# Editing a minibinder against a response regulatory domain

The target is a response regulatory domain-containing protein from Actinomycetota.

Target sequence: MARILIADDSETITTLLATALQSSGYEVEVATDGNQAYQMGLESEHDLAILDQLMPGLLGLEVIDRWREAGIETPVIILTGVDDERTAVESLDRGAVDFVRKPFRLPELMARIRQRI

Starting binder: LRLSRKQFIRTAQDILNAFPRKADAILARGDKSDKEKAEMVRIVRNKEGDNLIILIYAYVEQLLQ

A model of the two together, with the target as the first chain:
């Protein structure tokens, strides 16, 4: 069973994503800021992480940087805002496997998740 | 994912209430300039707006299934 880490400081977003992913048969862990996401990625193995770029503590790309420095190679999809398009392109250069712009359609995100697991 | 109409309305209201609460906290800071606070408020506004749109898409798309 694939294990997915979600990091977003919005309870609405994490609840929507976790419910959809659990209904599809994934195990889900939820982090509400970048520091928590970083620590959870050190403490257990995940098949994929979905990281919001803008959250308290470490930014999503900074979480990736810290993971790679610690030898953690978890694949990452970055969620980016409209006014963060430079970060979207930059995320692939910095080791994300994909990015998804906010606002997103849940079925589209689910499809990208299936593709990357 | 199945959201009742009541759950959708309550969750949308939570998002709408989150923005003024976060904006008030930013504006009350003594360690940031007015310009910095305005930018922080704009970022929070945009993020909460995106979250609301995601919720609306999820609700509408579930109705079409």
């Amino acid at each position: 069973m694939a294990r997915i880490l979600i990091a977003d400081d919005s309870e609405t977003i994490t609840t929507l994503l976790a419910t959809a992913l659990q209904s599809s048969g994934y195990e889900v862990e939820v982090a509400t800021d970048g520091n928590q996401a970083y620590q959870m990625g050190l403490e257990s193995e995940h098949d994929l992480a979905i990281l919001d770029q803008l959250m308290p503590g470490l930014l999503g790309l900074e979480v990736i940087d810290r993971w790679r420095e610690a030898g953690i190679e978890t694949p990452v999809i970055i969620l980016t805002g409209v006014d963060d398009e430079r970060t979207a392109v930059e995320s692939l250069d910095r080791g994300a496997v994909d990015f998804v712009r906010k606002p997103f359609r849940l079925p589209e995100l689910m499809a990208r998740i299936r593709q990357r697991i | 994912l199945r959201l009742s109409r009541k759950q959708f309305i309550r969750t949308a209201q939570d998002i709408l209430n989150a923005f003024p609460r976060k904006a008030d906290a930013i504006l009350a800071r003594g360690d940031k300039s007015d310009k910095e606070k305005a930018e922080m408020v704009r970022i929070v506004r945009n993020k909460e707006g995106d979250n609301l749109i995601i919720l609306i898409y999820a609700y509408v798309e579930q109705l079409l299934q």

All structures and binding effects here are computed predictions, not laboratory measurements.

## Mutant 1

Would Glu39→Asp give me a better binder than the starting design? Glu39, in the binder's second helix, has no steady contact with the target.

No, the prediction is an equivalent binder. The shorter aspartate makes no steady contact either, which probably explains the tie. The starting design remains the current lead.

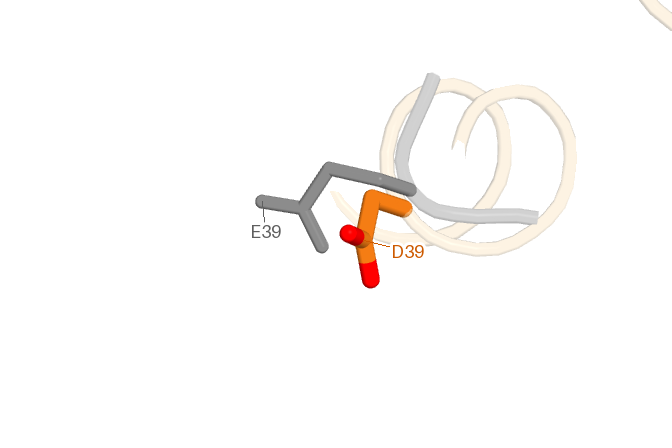
Glu39→Asp, with the old side chain gray and the new one orange; target residues, blue in close-ups, are too distant to appear. Dashes in these pictures mark polar contacts in a single prediction; the text goes by what most predictions agree on, which may be fewer bonds.

## Mutant 2

Does Tyr57→Trp + Gln62→Gly + Leu63→Gln raise, lower or preserve binding? All sit late in the second helix, where only Tyr57 meets the target, at Arg105.

It preserves predicted binding. Trp57 spreads across target Pro103, Phe104 and Arg105, while the other edited residues stay uninvolved. Binder Leu1 also reaches target Leu106, and binder Asp50 reaches target Pro103. Glycine's tendency to loosen helices may offset the extra packing.

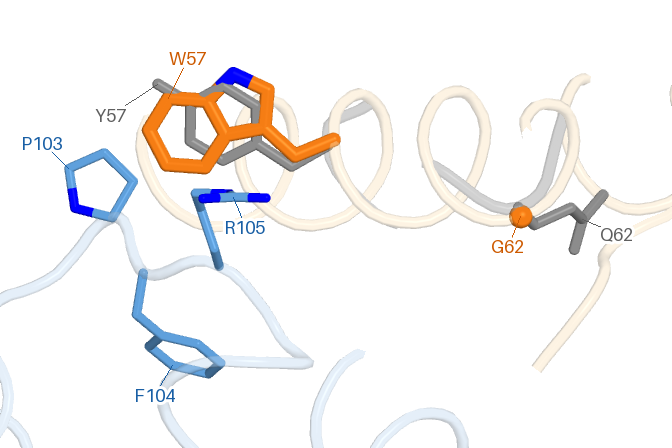
Tyr57→Trp and Gln62→Gly, with target Pro103, Phe104 and Arg105.

## Mutant 3

Can Ile53→Tyr + Glu61→Phe out-bind the current lead? In the second helix, Ile53 rests on target Pro103, while Glu61 forms a salt bridge with target Arg105 and lies against Pro107.

No, it is predicted to fall short. Each new ring keeps its position's proline contact, but phenylalanine cannot pair with arginine's charge. The lost bridge is a likely cause, though neither edit is tested alone.

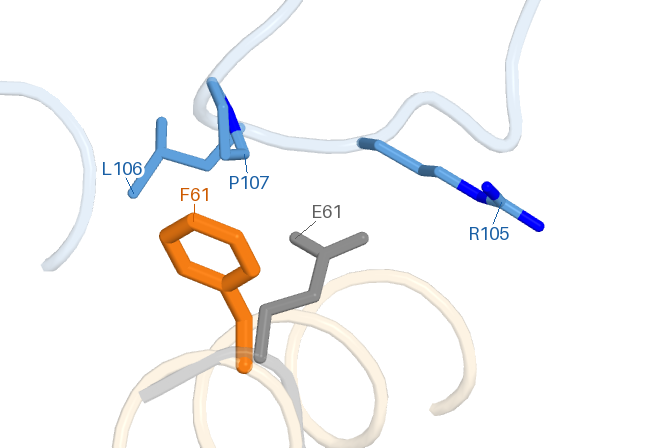
Glu61→Phe, with target Arg105, Leu106 and Pro107.

## Mutant 4

Does Ile43→Phe + Lys47→Val + Asp50→Glu damage the interface? Along the second helix, Ile43 grazes target Leu54 and Asp50 leans on target Lys102. Binder Lys47 forms salt bridges with target Asp9 and Asp52 and a hydrogen bond to the Leu54 backbone.

Yes, predicted binding suffers. Phe43 settles against target Leu54, and Glu50 adds a hydrogen bond to the backbone of target Val82. However, Val47 loses the lysine's contacts, and binder Arg42 loses its salt bridge to target Asp83. These losses probably outweigh the gains.

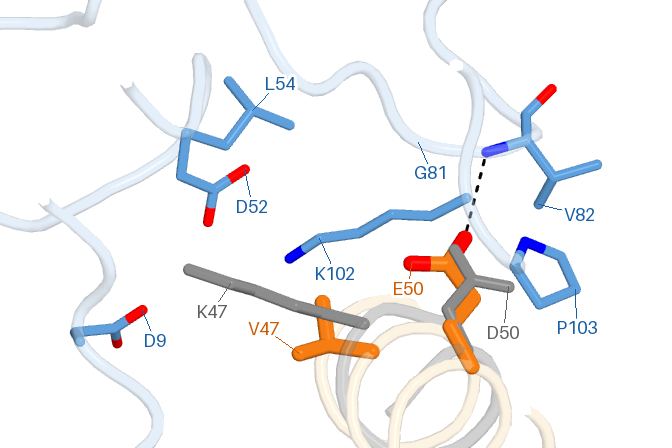
Asp50→Glu and Lys47→Val, with target Asp9, Asp52, Leu54, Val82 and Lys102.

## Mutant 5

Would Lys47→Val alone give me a better binder? It replaces the side chain linking target Asp9, Asp52 and the Leu54 backbone.

No, the prediction is a worse binder. Valine only brushes target Leu54. Short and uncharged, it leaves the aspartates without their binder partner, which likely accounts for the decline.

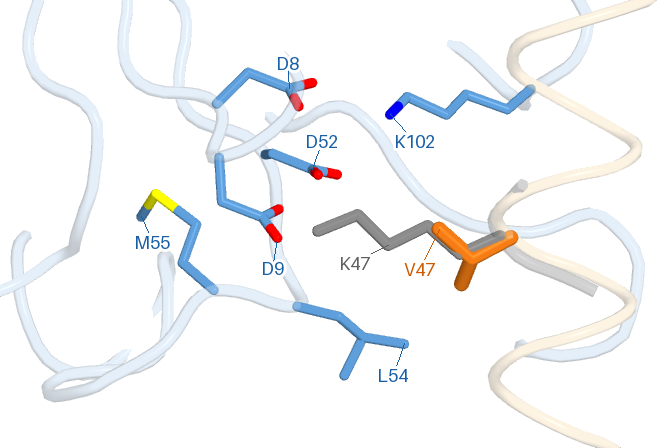
Lys47→Val, with target Asp9, Asp52 and Leu54.

## Mutant 6

Does Lys47→Leu raise, lower or preserve binding? Here a longer hydrophobic residue replaces the lysine that bridges target Asp9 and Asp52.

It lowers predicted binding. Leu47 nestles against target Leu54, and binder Asn51 shifts its hydrogen bond from target Ser10 to Lys102. Nonpolar packing apparently cannot replace a positive charge at this acidic site.

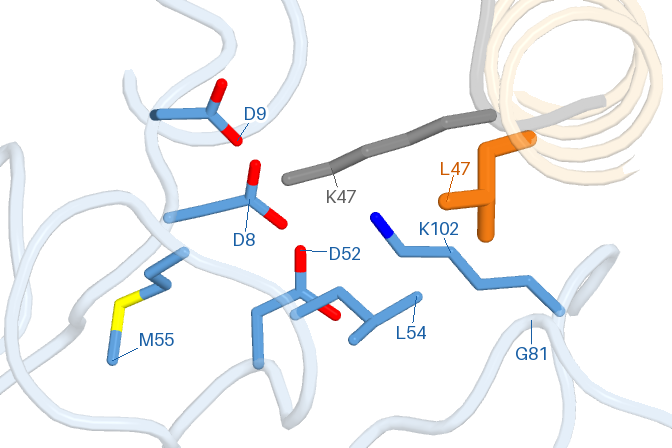
Lys47→Leu, with target Asp9, Asp52, Leu54 and Lys102.

## Mutant 7

Can Asn46→Gln + Lys47→Arg + Leu55→Arg out-bind the current lead? Lys47 holds the target's aspartates, while on the same helix Asn46 skims target Asp83 and Leu55 skims target Leu16.

No, it is predicted to fall far short. The binder cannot be placed reliably, so its new contacts are unknown. Arginine's broad tip may fit poorly where lysine's small one sits, or a charge at binder position 55 may be unwelcome near target Leu16.

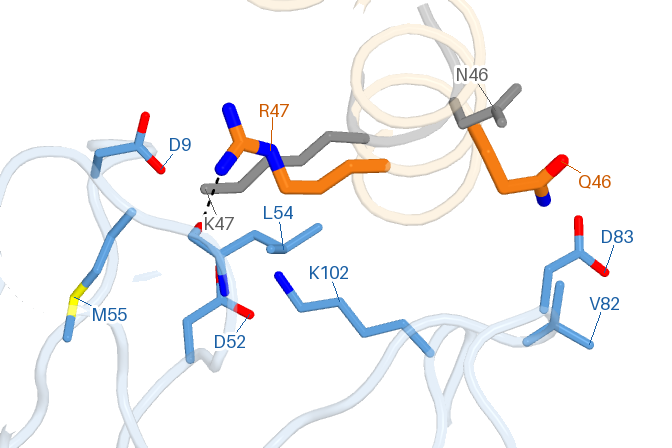
Lys47→Arg and Asn46→Gln, with target Asp9, Asp52, Val82 and Asp83.

## Mutant 8

Does Pro20→Leu damage the interface? Pro20 lies in the binder's first helix and makes no lasting target contact.

No, it is predicted to benefit binding, and this mutant becomes the current lead. Leu20 also stays off the target, though binder Asn46 now meets target Val82. The contacts offer no direct explanation; removing a rigid proline may let the binder settle differently.

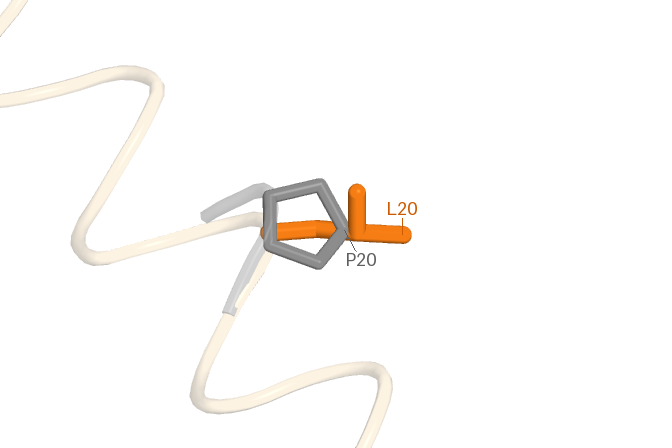
Pro20→Leu, with no target residue near enough to draw.

## Mutant 9

Would Lys47→Phe give me a better binder than I have now? In the current lead, the lysine still engages target Asp9, Asp52 and the Leu54 backbone.

No, the prediction is a far worse binder. No trustworthy bound arrangement emerges. A bulky, uncharged ring probably crowds the acidic site as well as removing the salt bridges.

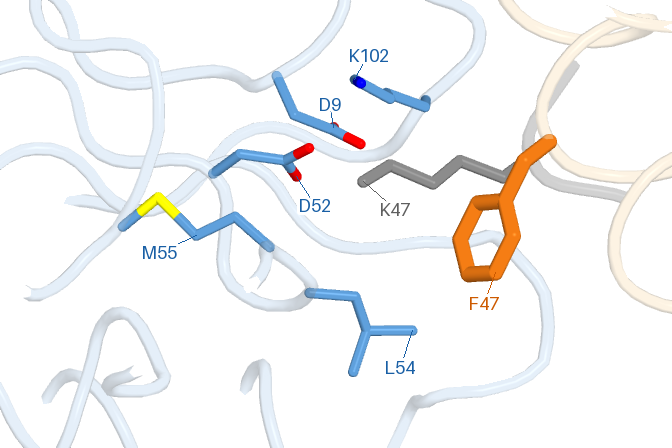
Lys47→Phe, with target Asp9, Asp52 and Leu54.

## Mutant 10

Does Asp50→Gln raise, lower or preserve binding? Asp50 sits midway along the second helix, against target Lys102.

It lowers predicted binding. Gln50 keeps that contact, but binder Asn46 parts from target Val82. A negative charge near the target's lysine may help even without a salt bridge.

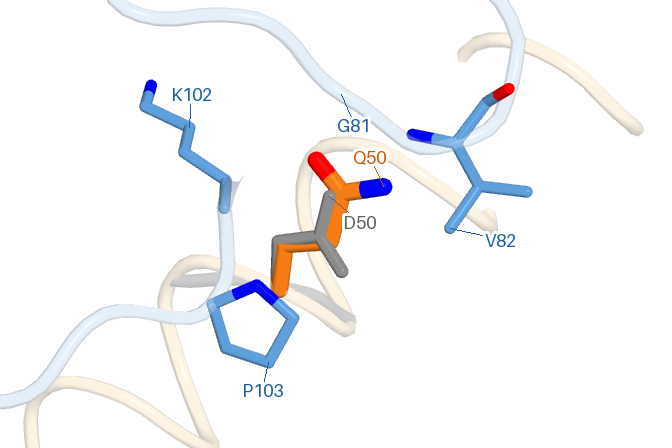
Asp50→Gln, with target Val82, Lys102 and Pro103.

## Mutant 11

Can Ile43→Met out-bind the current lead? Binder Ile43 makes only glancing contact with target Leu54 and Asp83.

No, its modelled binding falls short. Met43 still grazes target Leu54, but binder Asn46 loses target Val82, and binder Tyr57 loses target Phe104. The stiffer, branched isoleucine may help seat the helix.

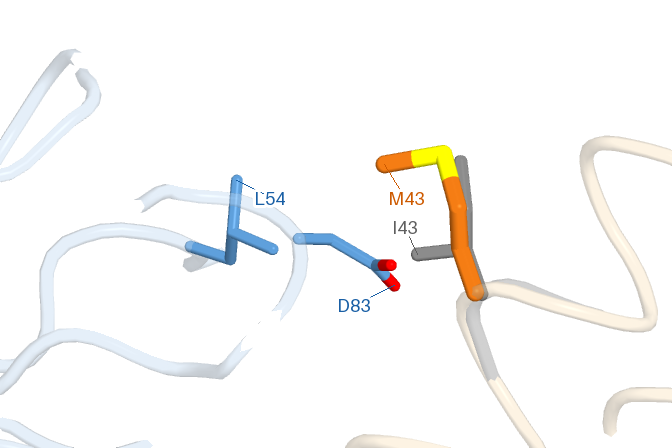
Ile43→Met, with target Leu54 and Asp83.

## Mutant 12

Does Leu1→Arg + Ile15→Phe + Ile54→Leu damage the interface? Leu1, in the binder's opening loop, covers target Leu16 and Thr19. First-helix Ile15 meets target Thr12, and second-helix Ile54 sits among target Ile13, Pro103 and Phe104.

Yes, predicted binding suffers badly. The complex is too uncertain for contacts to be read. Adding charge, bulk and different branching may spoil the close nonpolar fit, but no single edit can be blamed.

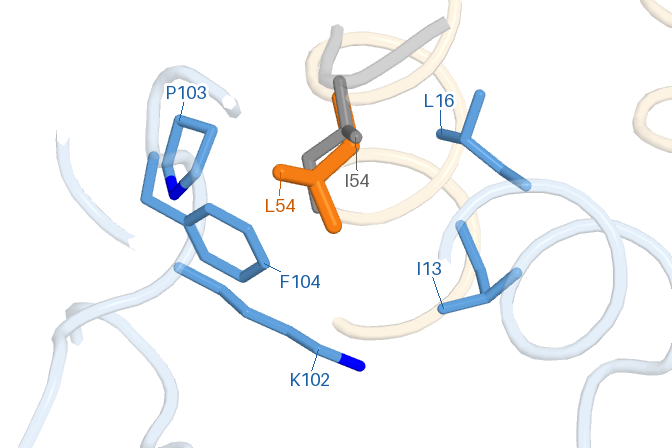
Ile54→Leu, with target Ile13, Leu16, Pro103 and Phe104.

## Mutant 13

Would Arg42→Ser + Ile53→Val + Glu61→Asp give me a better binder? On the second helix, Arg42 pairs with target Asp83, Ile53 touches target Pro103, and Glu61 pairs with target Arg105.

No, the prediction is an equivalent binder. Val53 and Asp61 keep those contacts with smaller side chains. Ser42 loses its position's bridge, and binder Asn46 leaves target Val82. The bridge to Asp83 therefore seems dispensable, at least in this combination.

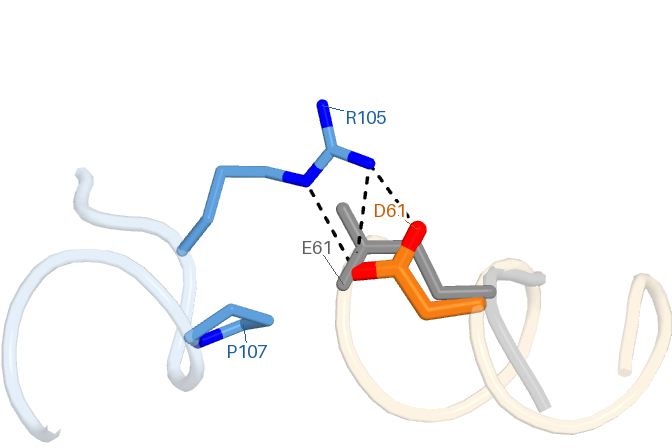
Glu61→Asp, with target Arg105 and Pro107.

## Mutant 14

Does Ile53→Lys + Glu61→Asp + Gln62→Ser raise, lower or preserve binding? Binder Ile53 lies on target Pro103, Glu61 bridges to target Arg105, and Gln62 has no steady partner.

It raises predicted binding, and all these edits enter the current lead. Lys53 still lies on the proline, Asp61 keeps the bridge, and Ser62 stays clear. The unchanged contacts leave the gain unexplained, and no edit can take sole credit.

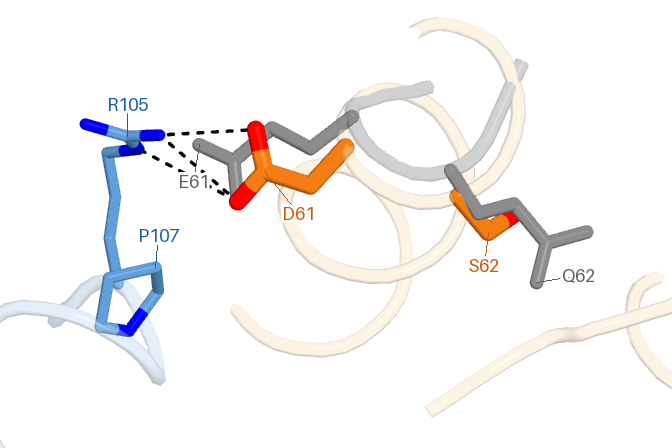
Glu61→Asp and Gln62→Ser, with target Arg105 and Pro107.

## Mutant 15

Can Lys6→Glu + Thr11→Gly out-bind the current lead? In the first helix, Lys6 has no steady target contact and Thr11 rests against target Thr12.

Yes, it is predicted to, and it becomes the current lead. Glu6 stays off the target, while the Gly11 backbone hydrogen-bonds to target Thr12 and binder Ile54 gains target Lys102. Losing a side chain may allow a closer approach, though the edits are not separated. The gain comes despite like charges drawing together: binder Asp14 near target Glu11, and binder Glu48 near target Asp9.

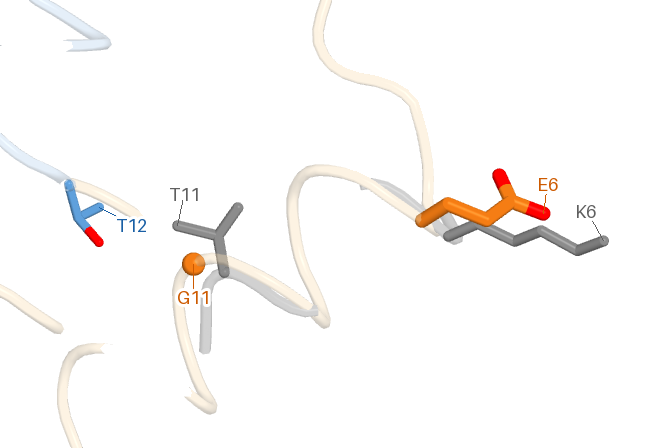
Thr11→Gly and Lys6→Glu, with target Thr12.

## Mutant 16

Does Glu6→Lys + Gly11→Phe damage the interface? Binder Glu6 has no steady partner, and Gly11 bonds through its backbone to target Thr12.

No, predicted binding holds, and the current lead stays. Lys6 remains uninvolved, while Phe11 trades the hydrogen bond for packing against target Thr12, Thr15 and Leu16. The like-charge pairings disappear, as does binder Leu55's contact with target Thr12. Gains and losses may cancel.

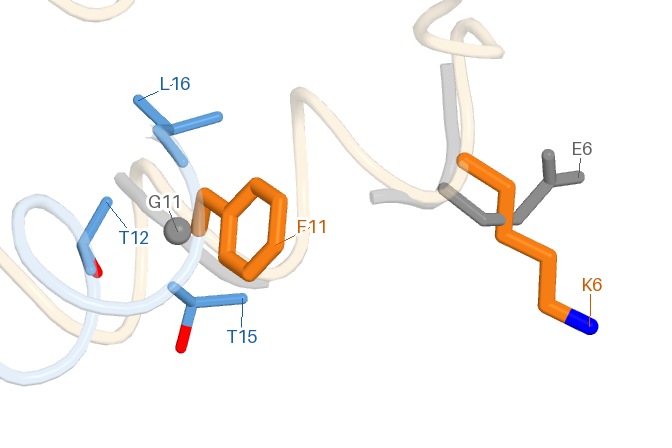
Gly11→Phe and Glu6→Lys, with target Thr12, Thr15 and Leu16.

## Mutant 17

Would Gly11→His + Tyr57→Phe give me a better binder? Binder Gly11 bonds to target Thr12, and Tyr57 lies across target Pro103 and Arg105.

No, an equivalent binder is expected. His11 hydrogen-bonds to target Thr12 and touches Thr15, while binder Leu55 and Ala58 lose target Thr12 and Leu16, respectively. Phe57 keeps the ring's contacts, suggesting that tyrosine's hydroxyl matters little.

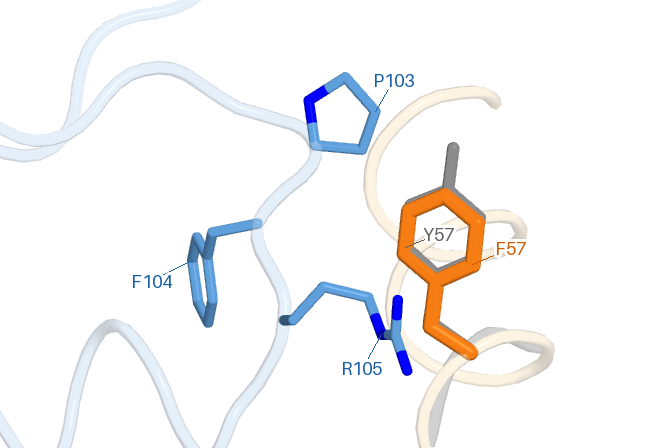
Tyr57→Phe, with target Pro103, Phe104 and Arg105.

## Mutant 18

Does Leu55→Phe raise, lower or preserve binding? Leu55 reaches from the second helix to target Thr12.

It preserves predicted binding. Phe55 meets the same threonine, while binder Leu3 loses target Leu16. The larger ring finds no new partner, which may be why it adds nothing.

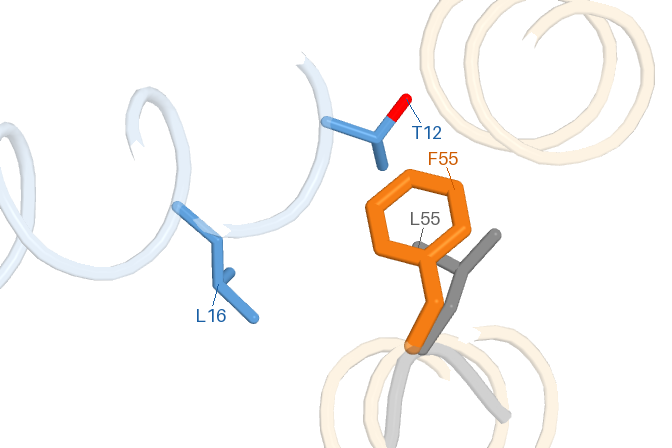
Leu55→Phe, with target Thr12 and Leu16.

## Mutant 19

Does Leu16→Phe + Tyr57→Asp + Ala58→Tyr damage the interface? The binder's Leu16, in the first helix, has no steady target contact. Second-helix Tyr57 covers target Pro103 and Arg105, and Ala58 touches the target's own Leu16.

Yes, predicted binding suffers. Phe16 stays clear, Asp57 forms a salt bridge with target Arg105 but leaves Pro103, and Tyr58 adds target Leu106. Binder Gly11 and Arg42 lose their bonds to the target, although binder Asp14 moves away from target Glu11. Losing the ring at 57 or adding bulk at 58 may unseat the binder.

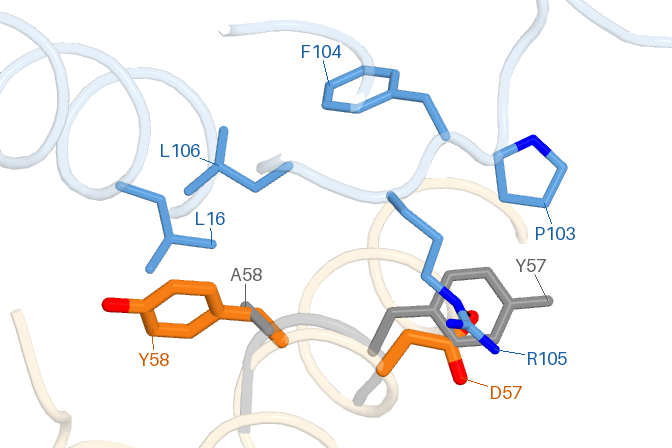
Tyr57→Asp and Ala58→Tyr, with target Leu16, Pro103, Arg105 and Leu106.

## Which design comes out best?

Mutant 15 does, with predicted binding far better than the starting design's. It carries Lys6→Glu + Thr11→Gly + Pro20→Leu + Ile53→Lys + Glu61→Asp + Gln62→Ser.

Final binder: LRLSREQFIRGAQDILNAFLRKADAILARGDKSDKEKAEMVRIVRNKEGDNLKILIYAYVDSLLQ

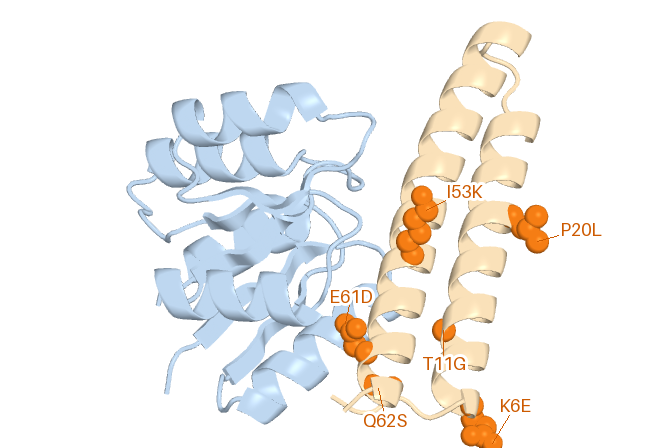
The final complex, with the target pale blue, the binder pale orange and side chains that differ from the start as orange spheres.

## What does this target want from a binder?

The predictions most clearly favor lysine at binder position 47, reaching target Asp9, Asp52 and the Leu54 backbone. Valine, leucine and phenylalanine each do worse there, as does a combined mutant containing arginine.

Along the target's Lys102 to Arg105 loop, they favor a binder with aspartate at 50, an aromatic ring at 57 and an acid at 61, though the last two preferences rest on combined edits. Binder Ile54 spans this loop and target Ile13, and seems worth keeping along with binder Leu1 and Ile15. Binder position 53 accepts isoleucine, valine or lysine, each offering hydrocarbon to target Pro103. Position 11 accepts glycine, histidine or phenylalanine against target Thr12.

The predictions also favor binder Leu20 and Ile43, despite their scant or absent contact with the target. They argue against giving up the charges at 47 and 61 for hydrophobic bulk, and against assuming that an added contact, even a salt bridge, means a better design.